Minibinder designs against a bacterial heavy metal transport/detoxification protein

The target was a bacterial heavy metal transport/detoxification protein, or one domain of it.

Target sequence: MKYIFDVPDVSCGHCKMRIESALGKESEVTSCNVDIEAKTAEVESSLDADQLIHLIDEAGYDATLKA

Starting binder: GNPGLHYSPRAALKAANKASDEVAKESEGKLSDEEIARLVKDRLARKLGVKSEAGMKSAARALMSQFLKVFPDAPKSSKEYSVYSHVYRMAQ

In silico complex, binder last:
């Protein structure tokens, strides 16, 4: 499934790399792309949205599922 | 209950990430990692409500613990590792 999260605290390239690295170590995450300008994370995964929010939270960022 | 010298590692990392982003935006990449860390340390203290040197030591320890838990393979040369390790050392 493909998810889009709002990640309001992403403002620079190192934030993008941290989130993508944290999610990329999960085998169930098949793709992750953070857009710094839009402040979004697009994630393709078999995990549920709540599980993905928890992983992003562990990396130090707030995330909410975009409607 | 404990007084207020125990800080959540997840909360510390979130606050430090927010502080780091704010400093990076304001500095536009013109500051050294040590200069960034000094500003991040001050903002981290404000965001977590740290009121004492002992509290700052505890908060910095919580930050470094969470960072290394989530990013155990972070290169020592990476900007985040450098900045957050400077914050840790400054708080000791």

All structures and effects on binding were predicted by computation rather than measured.

Design 1. R10F/F67I was predicted to bind worse than the starting binder, which remained the working design. Binder R10, on helix 1, had formed a salt bridge with target D57, while F67, on helix 3, had no lasting contact. The mutant could not be placed reliably on the target. Phenylalanine cannot replace a charge pair, which may explain the loss, although F67I could also have contributed.

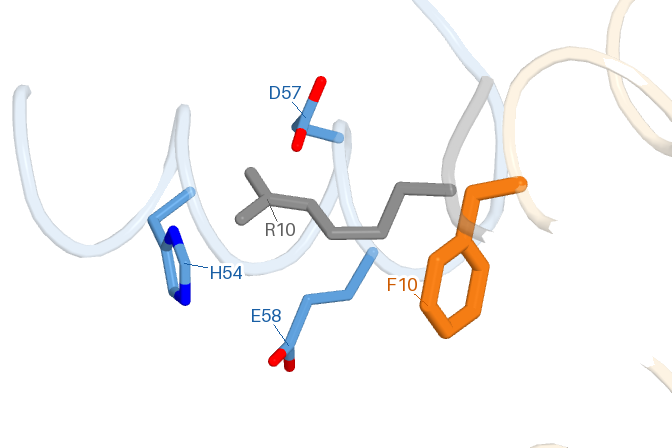
R10F overlaid on the earlier pose, with the old side chain in gray, the new one in orange and target H54, D57 and E58 in blue. Throughout, dashed lines are the polar contacts of just the one model drawn; the text counts only contacts that most of the models share.

Design 2. S77T/E80D was predicted to bind better and became the working design. On binder helix 4, E80 had rested against target H14 and R18, whereas D80 formed a salt bridge with R18. The shorter side chain plausibly put the same negative charge in a better place. Loop position 77 made no regular contact as serine or threonine, but its share of the gain was not tested separately.

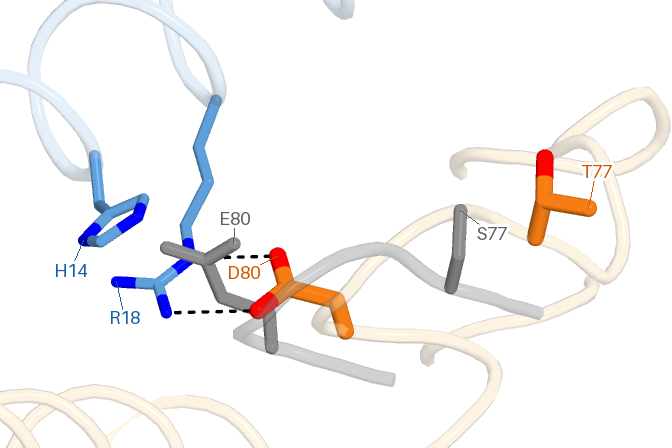
E80D and S77T, shown with target H14 and R18.

Design 3. With N17Q/K69Y, the protein was predicted to bind much worse, and both mutations were dropped. N17, on binder helix 1, had lain against target R18 and hydrogen-bonded to the backbone of A59. K69, on helix 3, had paired with target E58. No dependable pose emerged. Glutamine may have been too long for the backbone bond, and tyrosine lacks the charge for a salt bridge.

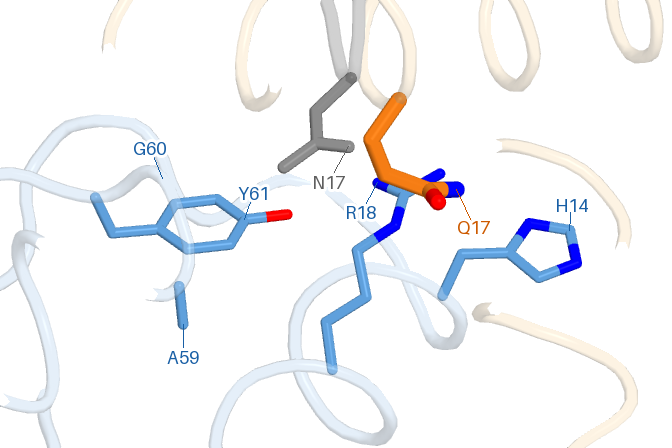
N17Q overlaid on the earlier pose, among target H14, R18, A59, G60 and Y61.

Design 4. K14S/N17I/K18L/Y84R was predicted to bind far worse and was set aside. On binder helix 1, K14 had formed salt bridges with target D57 and D62, K18 had paired with D9, and N17 had bonded to the A59 backbone. Y84, on helix 4, had only grazed target R18. The new contacts were uncertain, but removing positive charges and an amide opposite this acidic surface was a likely cost.

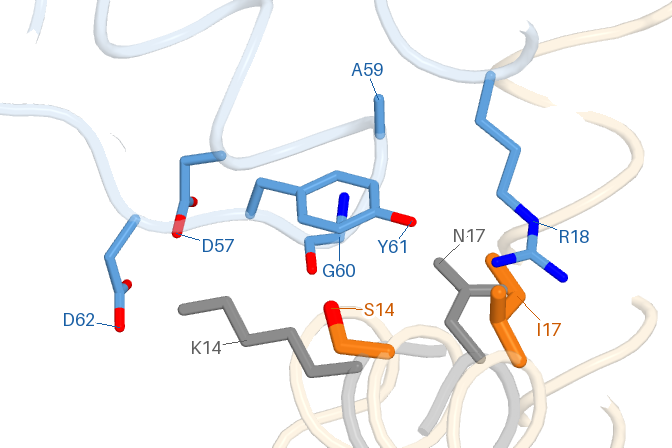
K14S and N17I overlaid on the earlier pose, with target R18, D57, A59, G60, Y61 and D62.

Design 5. A24L/S65A was predicted to bind better, and both mutations were carried forward. Binder A24, on helix 1, had made no regular contact, while the longer leucine just reached target H14. Position 65, on helix 3, did not engage the target before or after. So small a change in contacts did not clearly explain the gain.

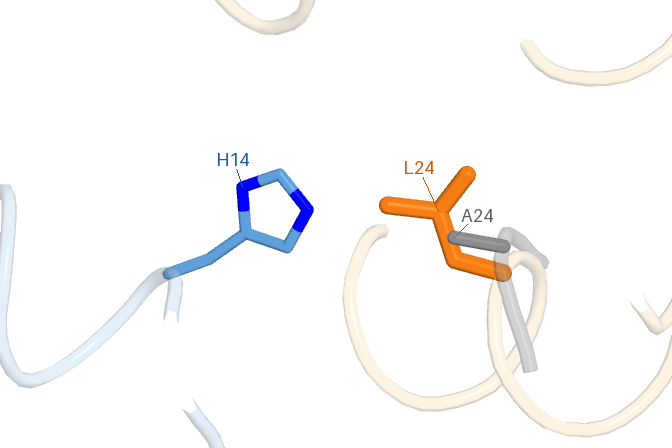
A24L beside target H14.

Design 6. The V70L/P72I mutant was predicted to bind much worse, so the working design stood. V70, on binder helix 3, had nestled against target E58 and A59 while its backbone hydrogen-bonded to target K25, which P72 in the following loop also brushed. The mutant's placement was unreliable. A larger side chain and the loss of a rigid proline may have disturbed the fit of this helix end.

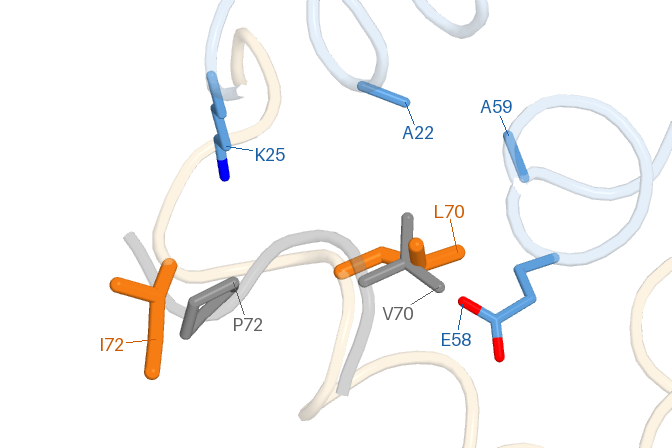
V70L and P72I overlaid on the earlier pose, near target A22, K25, E58 and A59.

Design 7. N2P/S20L/D21N/K47H was predicted to bind better and became the working design. On binder helix 1, D21 had touched target C12 and formed a salt bridge with R18, whereas N21 hydrogen-bonded to the backbone of target D9. Position 20 lost its faint contact with R18, and positions 2 (in a loop) and 47 (on helix 2) stayed out of the interface. Binder N17 left R18, gaining a bond to the target G60 backbone and contact with Y61, while binder F67 settled against R18. Binder R10 lost its packing against D57 but kept the salt bridge. The new backbone bonds may have outweighed the lost charge pair, though no single mutation could be credited.

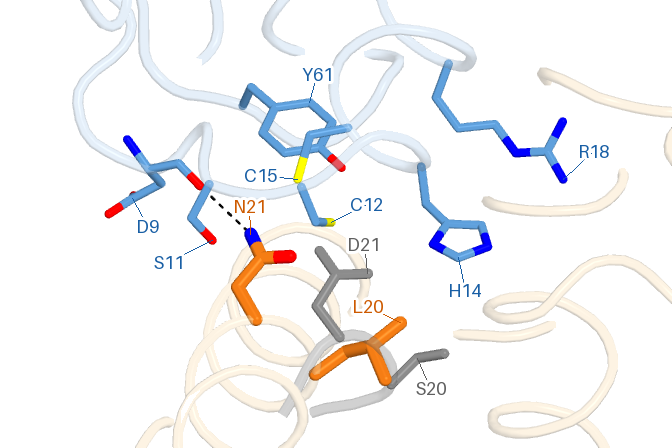
D21N and S20L, with target D9, S11, C12, H14, C15, R18 and Y61.

Design 8. Combining R10T/N17M/F71S/D80W gave a design predicted to bind far worse, and it was not kept. Binder R10 and D80 had formed salt bridges with target D57 and R18 respectively, N17 had bonded to the A59 and G60 backbone, and loop residue F71 had covered R18, A22 and A59. No trustworthy complex was obtained. Charges, an amide and an aromatic ring were all replaced together, and any of them could have mattered.

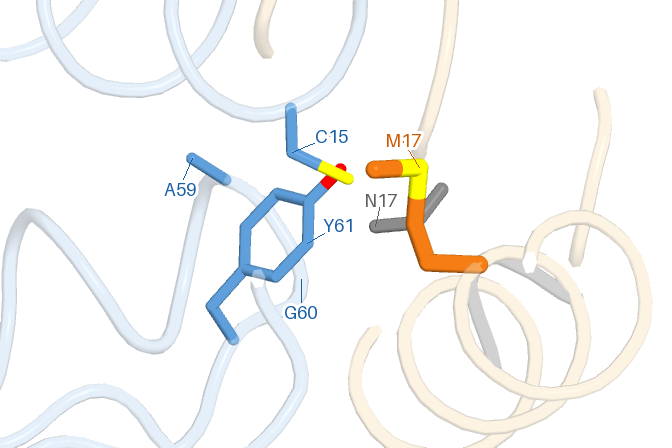
N17M overlaid on the earlier pose, with target C15, A59, G60 and Y61.

Design 9. F71Q/D80Q was predicted to bind much worse and was discarded. Both binder residues had held target R18, F71 through packing that extended to A22 and A59, and D80 through its charge. Where the glutamines would sit was unclear. Being polar and neutral, they probably replaced neither the ring's hydrophobic surface nor the salt bridge.

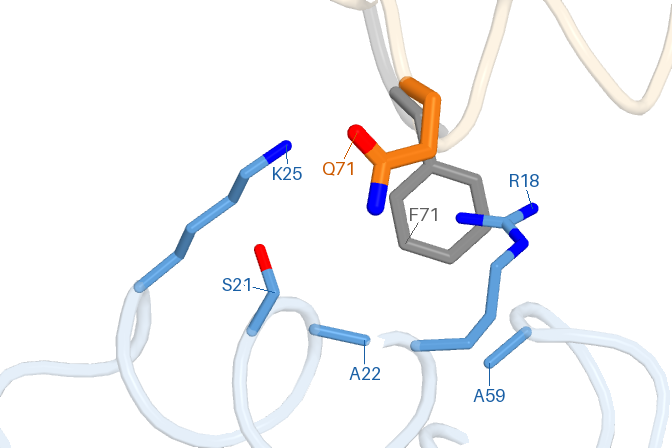
F71Q with target R18, S21, A22, K25 and A59.

Design 10. R10A/N21T/V70P/D80T was predicted to bind far worse, leaving the working design unchanged. The binder shifted on the target. A10 and T80 lost the salt bridges to target D57 and R18 and made only glancing contacts. P70 lay against R18, without valine's contacts to target K25 and E58. T21 kept the bond to the D9 backbone and added one to its side chain, while binder Q66, F67 and F71 found new contacts with target R18, H14 and M17 respectively. These apparently did not compensate, as binder L13 and N17 also lost hold of A59, and K69 of E58.

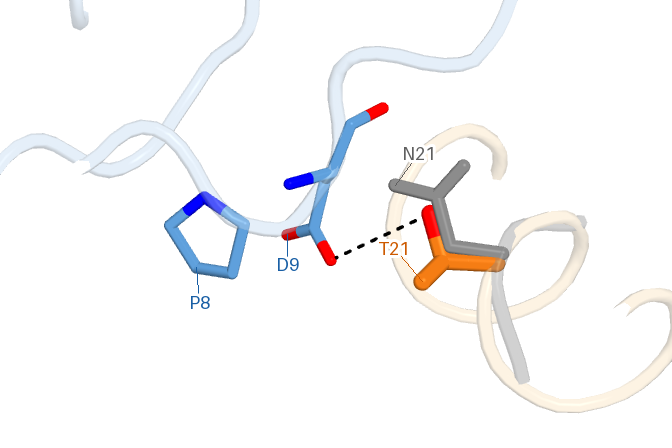
N21T near target P8 and D9, with the earlier binder overlaid on the new pose.

Design 11. K25A/K76P was predicted to bind about as well as the working design and was not adopted. Neither binder position, 25 on helix 1 or 76 in a loop, engaged the target before or after. The salt bridge from binder K69 to target E58 disappeared, suggesting that it was dispensable.

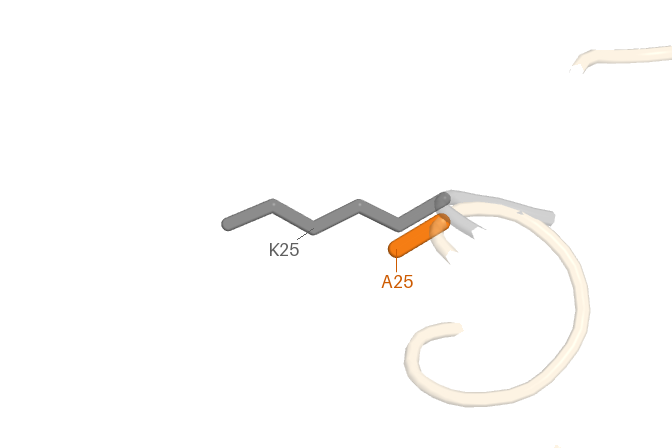
Binder mutation K25A, with no target residue near enough to show.

Design 12. A16G/K79L left predicted binding essentially unchanged, and the working design was retained. Binder positions 16, on helix 1, and 79, on helix 4, had no sustained contact with the target in either form, which probably explains their tolerance.

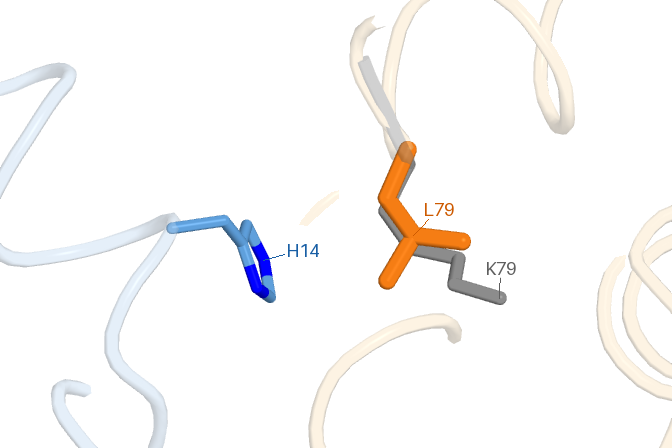
K79L shown with target H14.

Design 13. The pair K76P/K79L was predicted to bind about the same and was not carried forward. Neither the binder's lysines nor their replacements held on to the target, so these positive charges seemed to contribute little.

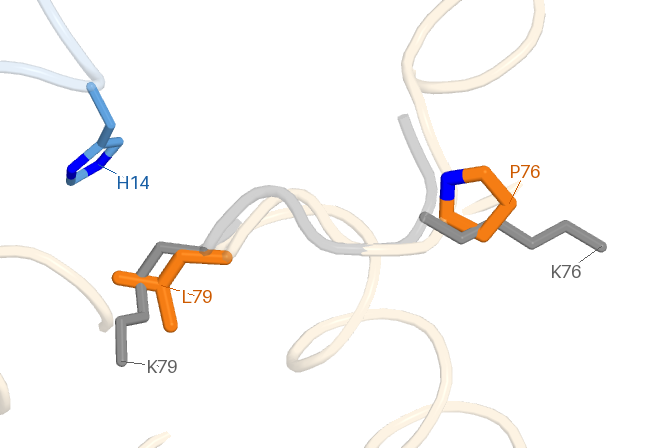
K79L and K76P, shown with target H14.

Design 14. With K14R/N17R/F71E/K79A, the design was predicted to bind much worse and was dropped. Binder K14 had lain across target G60 and paired with D57 and D62, N17 had bonded to the nearby backbone, and F71 had covered R18, A22 and A59. K79 had been free of the target. The mutant had no reliable pose. Bulky arginines may have crowded the target loop around G60, and glutamate would be a poor partner for the alanines.

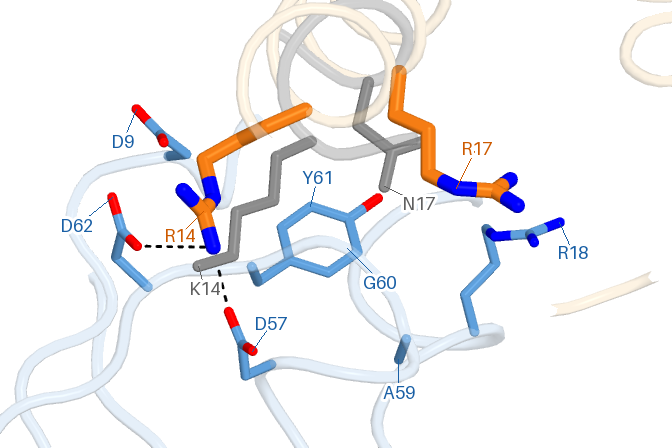
K14R and N17R, with target D9, R18, D57, A59, G60, Y61 and D62.

Design 15. Q66N/K79L was predicted to bind far worse and was rejected. Q66, on binder helix 3, had hydrogen-bonded to the backbone of target E58, which the shorter asparagine scarcely reached. Binder L13 and N17 lost their contacts with A59, and K69 its salt bridge, while L79 and N21 came against target H14 and S11 respectively. Since K79L had been tolerated in designs 12 and 13, Q66N was the likelier cause, probably through its loss of reach.

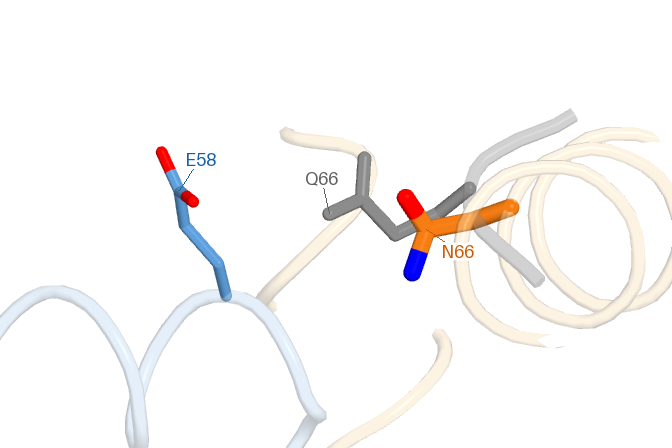
Q66N beside target E58.

Design 16. R10Y/L13I/V70Y/A74E was predicted to bind much worse, and none of it was kept. Binder R10 had paired with target D57, L13 on helix 1 had rested on A59 and G60, V70 had met target K25 and E58, and loop residue A74 had skimmed R18. The new arrangement could not be established. Lost charge at position 10 and altered shapes at the closely packed positions 13 and 70 were plausible causes.

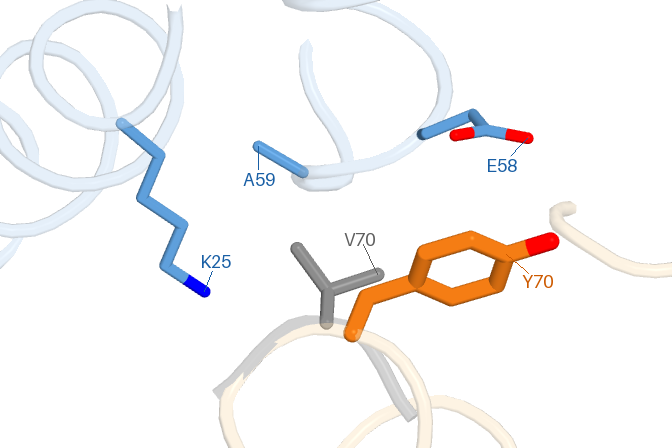
V70Y overlaid on the earlier pose, with target K25, E58 and A59.

Design 17. The R10L/N17H/L24Y/Q66R mutant was predicted to bind far worse and did not replace the working design. Binder L10 lay against target D57 and E58 without a salt bridge, and R66 touched E58 without the backbone bond. H17 kept its contacts with A59 and Y61 and reached R18, but lost the bond to G60. Y24 sat more fully against target H14 than leucine had. Binder N21 switched from the D9 backbone to R18, while F67 and K69 lost their contacts. Packing seemed a poor substitute for the polar interactions it displaced.

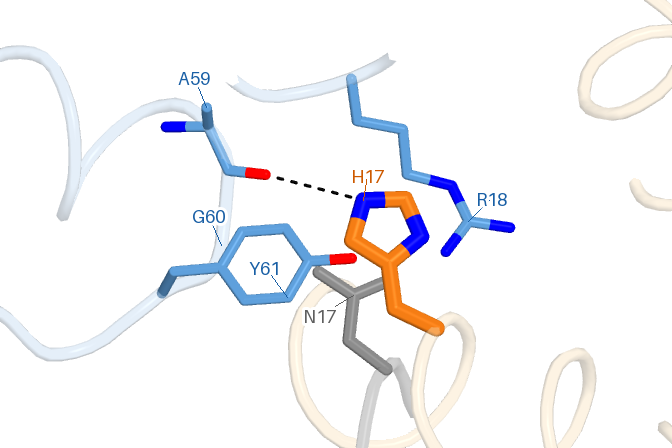
N17H with target R18, A59, G60 and Y61.

The best overall was design 7, which carried N2P/S20L/D21N/A24L/K47H/S65A/S77T/E80D. It was predicted to bind far better than the starting binder, and its interface was modelled with confidence.

Final binder: GPPGLHYSPRAALKAANKALNEVLKESEGKLSDEEIARLVKDRLARHLGVKSEAGMKSAARALMAQFLKVFPDAPKTSKDYSVYSHVYRMAQ

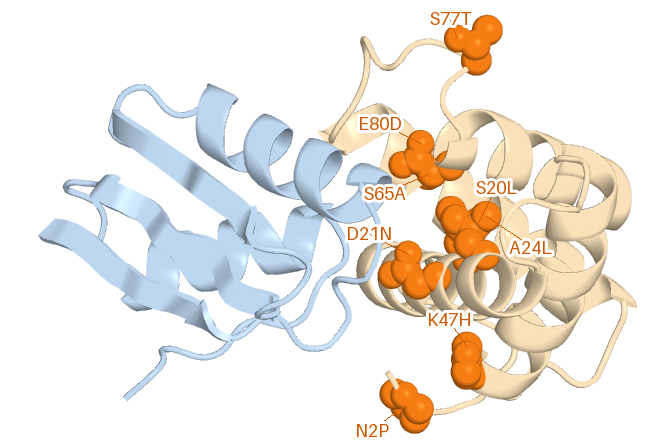
The whole final complex, with the target in pale blue, the binder in pale orange and side chains changed from the start as orange spheres.

The predictions favored a binder with positive charges at R10 and K14, facing the target's acidic D57 and D62, and amides of suitable length reaching the target backbone. These were N17 for A59 and G60, N21 for D9, and Q66 for E58. Hydrophobic binder residues L13, V70 and F71 covered the surface around target A22 and E58 to G60. Target R18 was best accommodated by binder F67 and F71, a hydrogen bond from S78 and the short, acidic D80.

The predictions argued against removing the charge at binder position 10 or 80, replacing N17 with a larger or nonpolar residue, shortening Q66 or exchanging it for arginine, reshaping V70, and making F71 polar. These preferences were inferred from mutations made in combination. Binder positions 16, 25, 76 and 79 tolerated substitution without benefit, so the favored approach was to preserve the central salt bridges, backbone bonds and hydrophobic packing while refining the residues around them.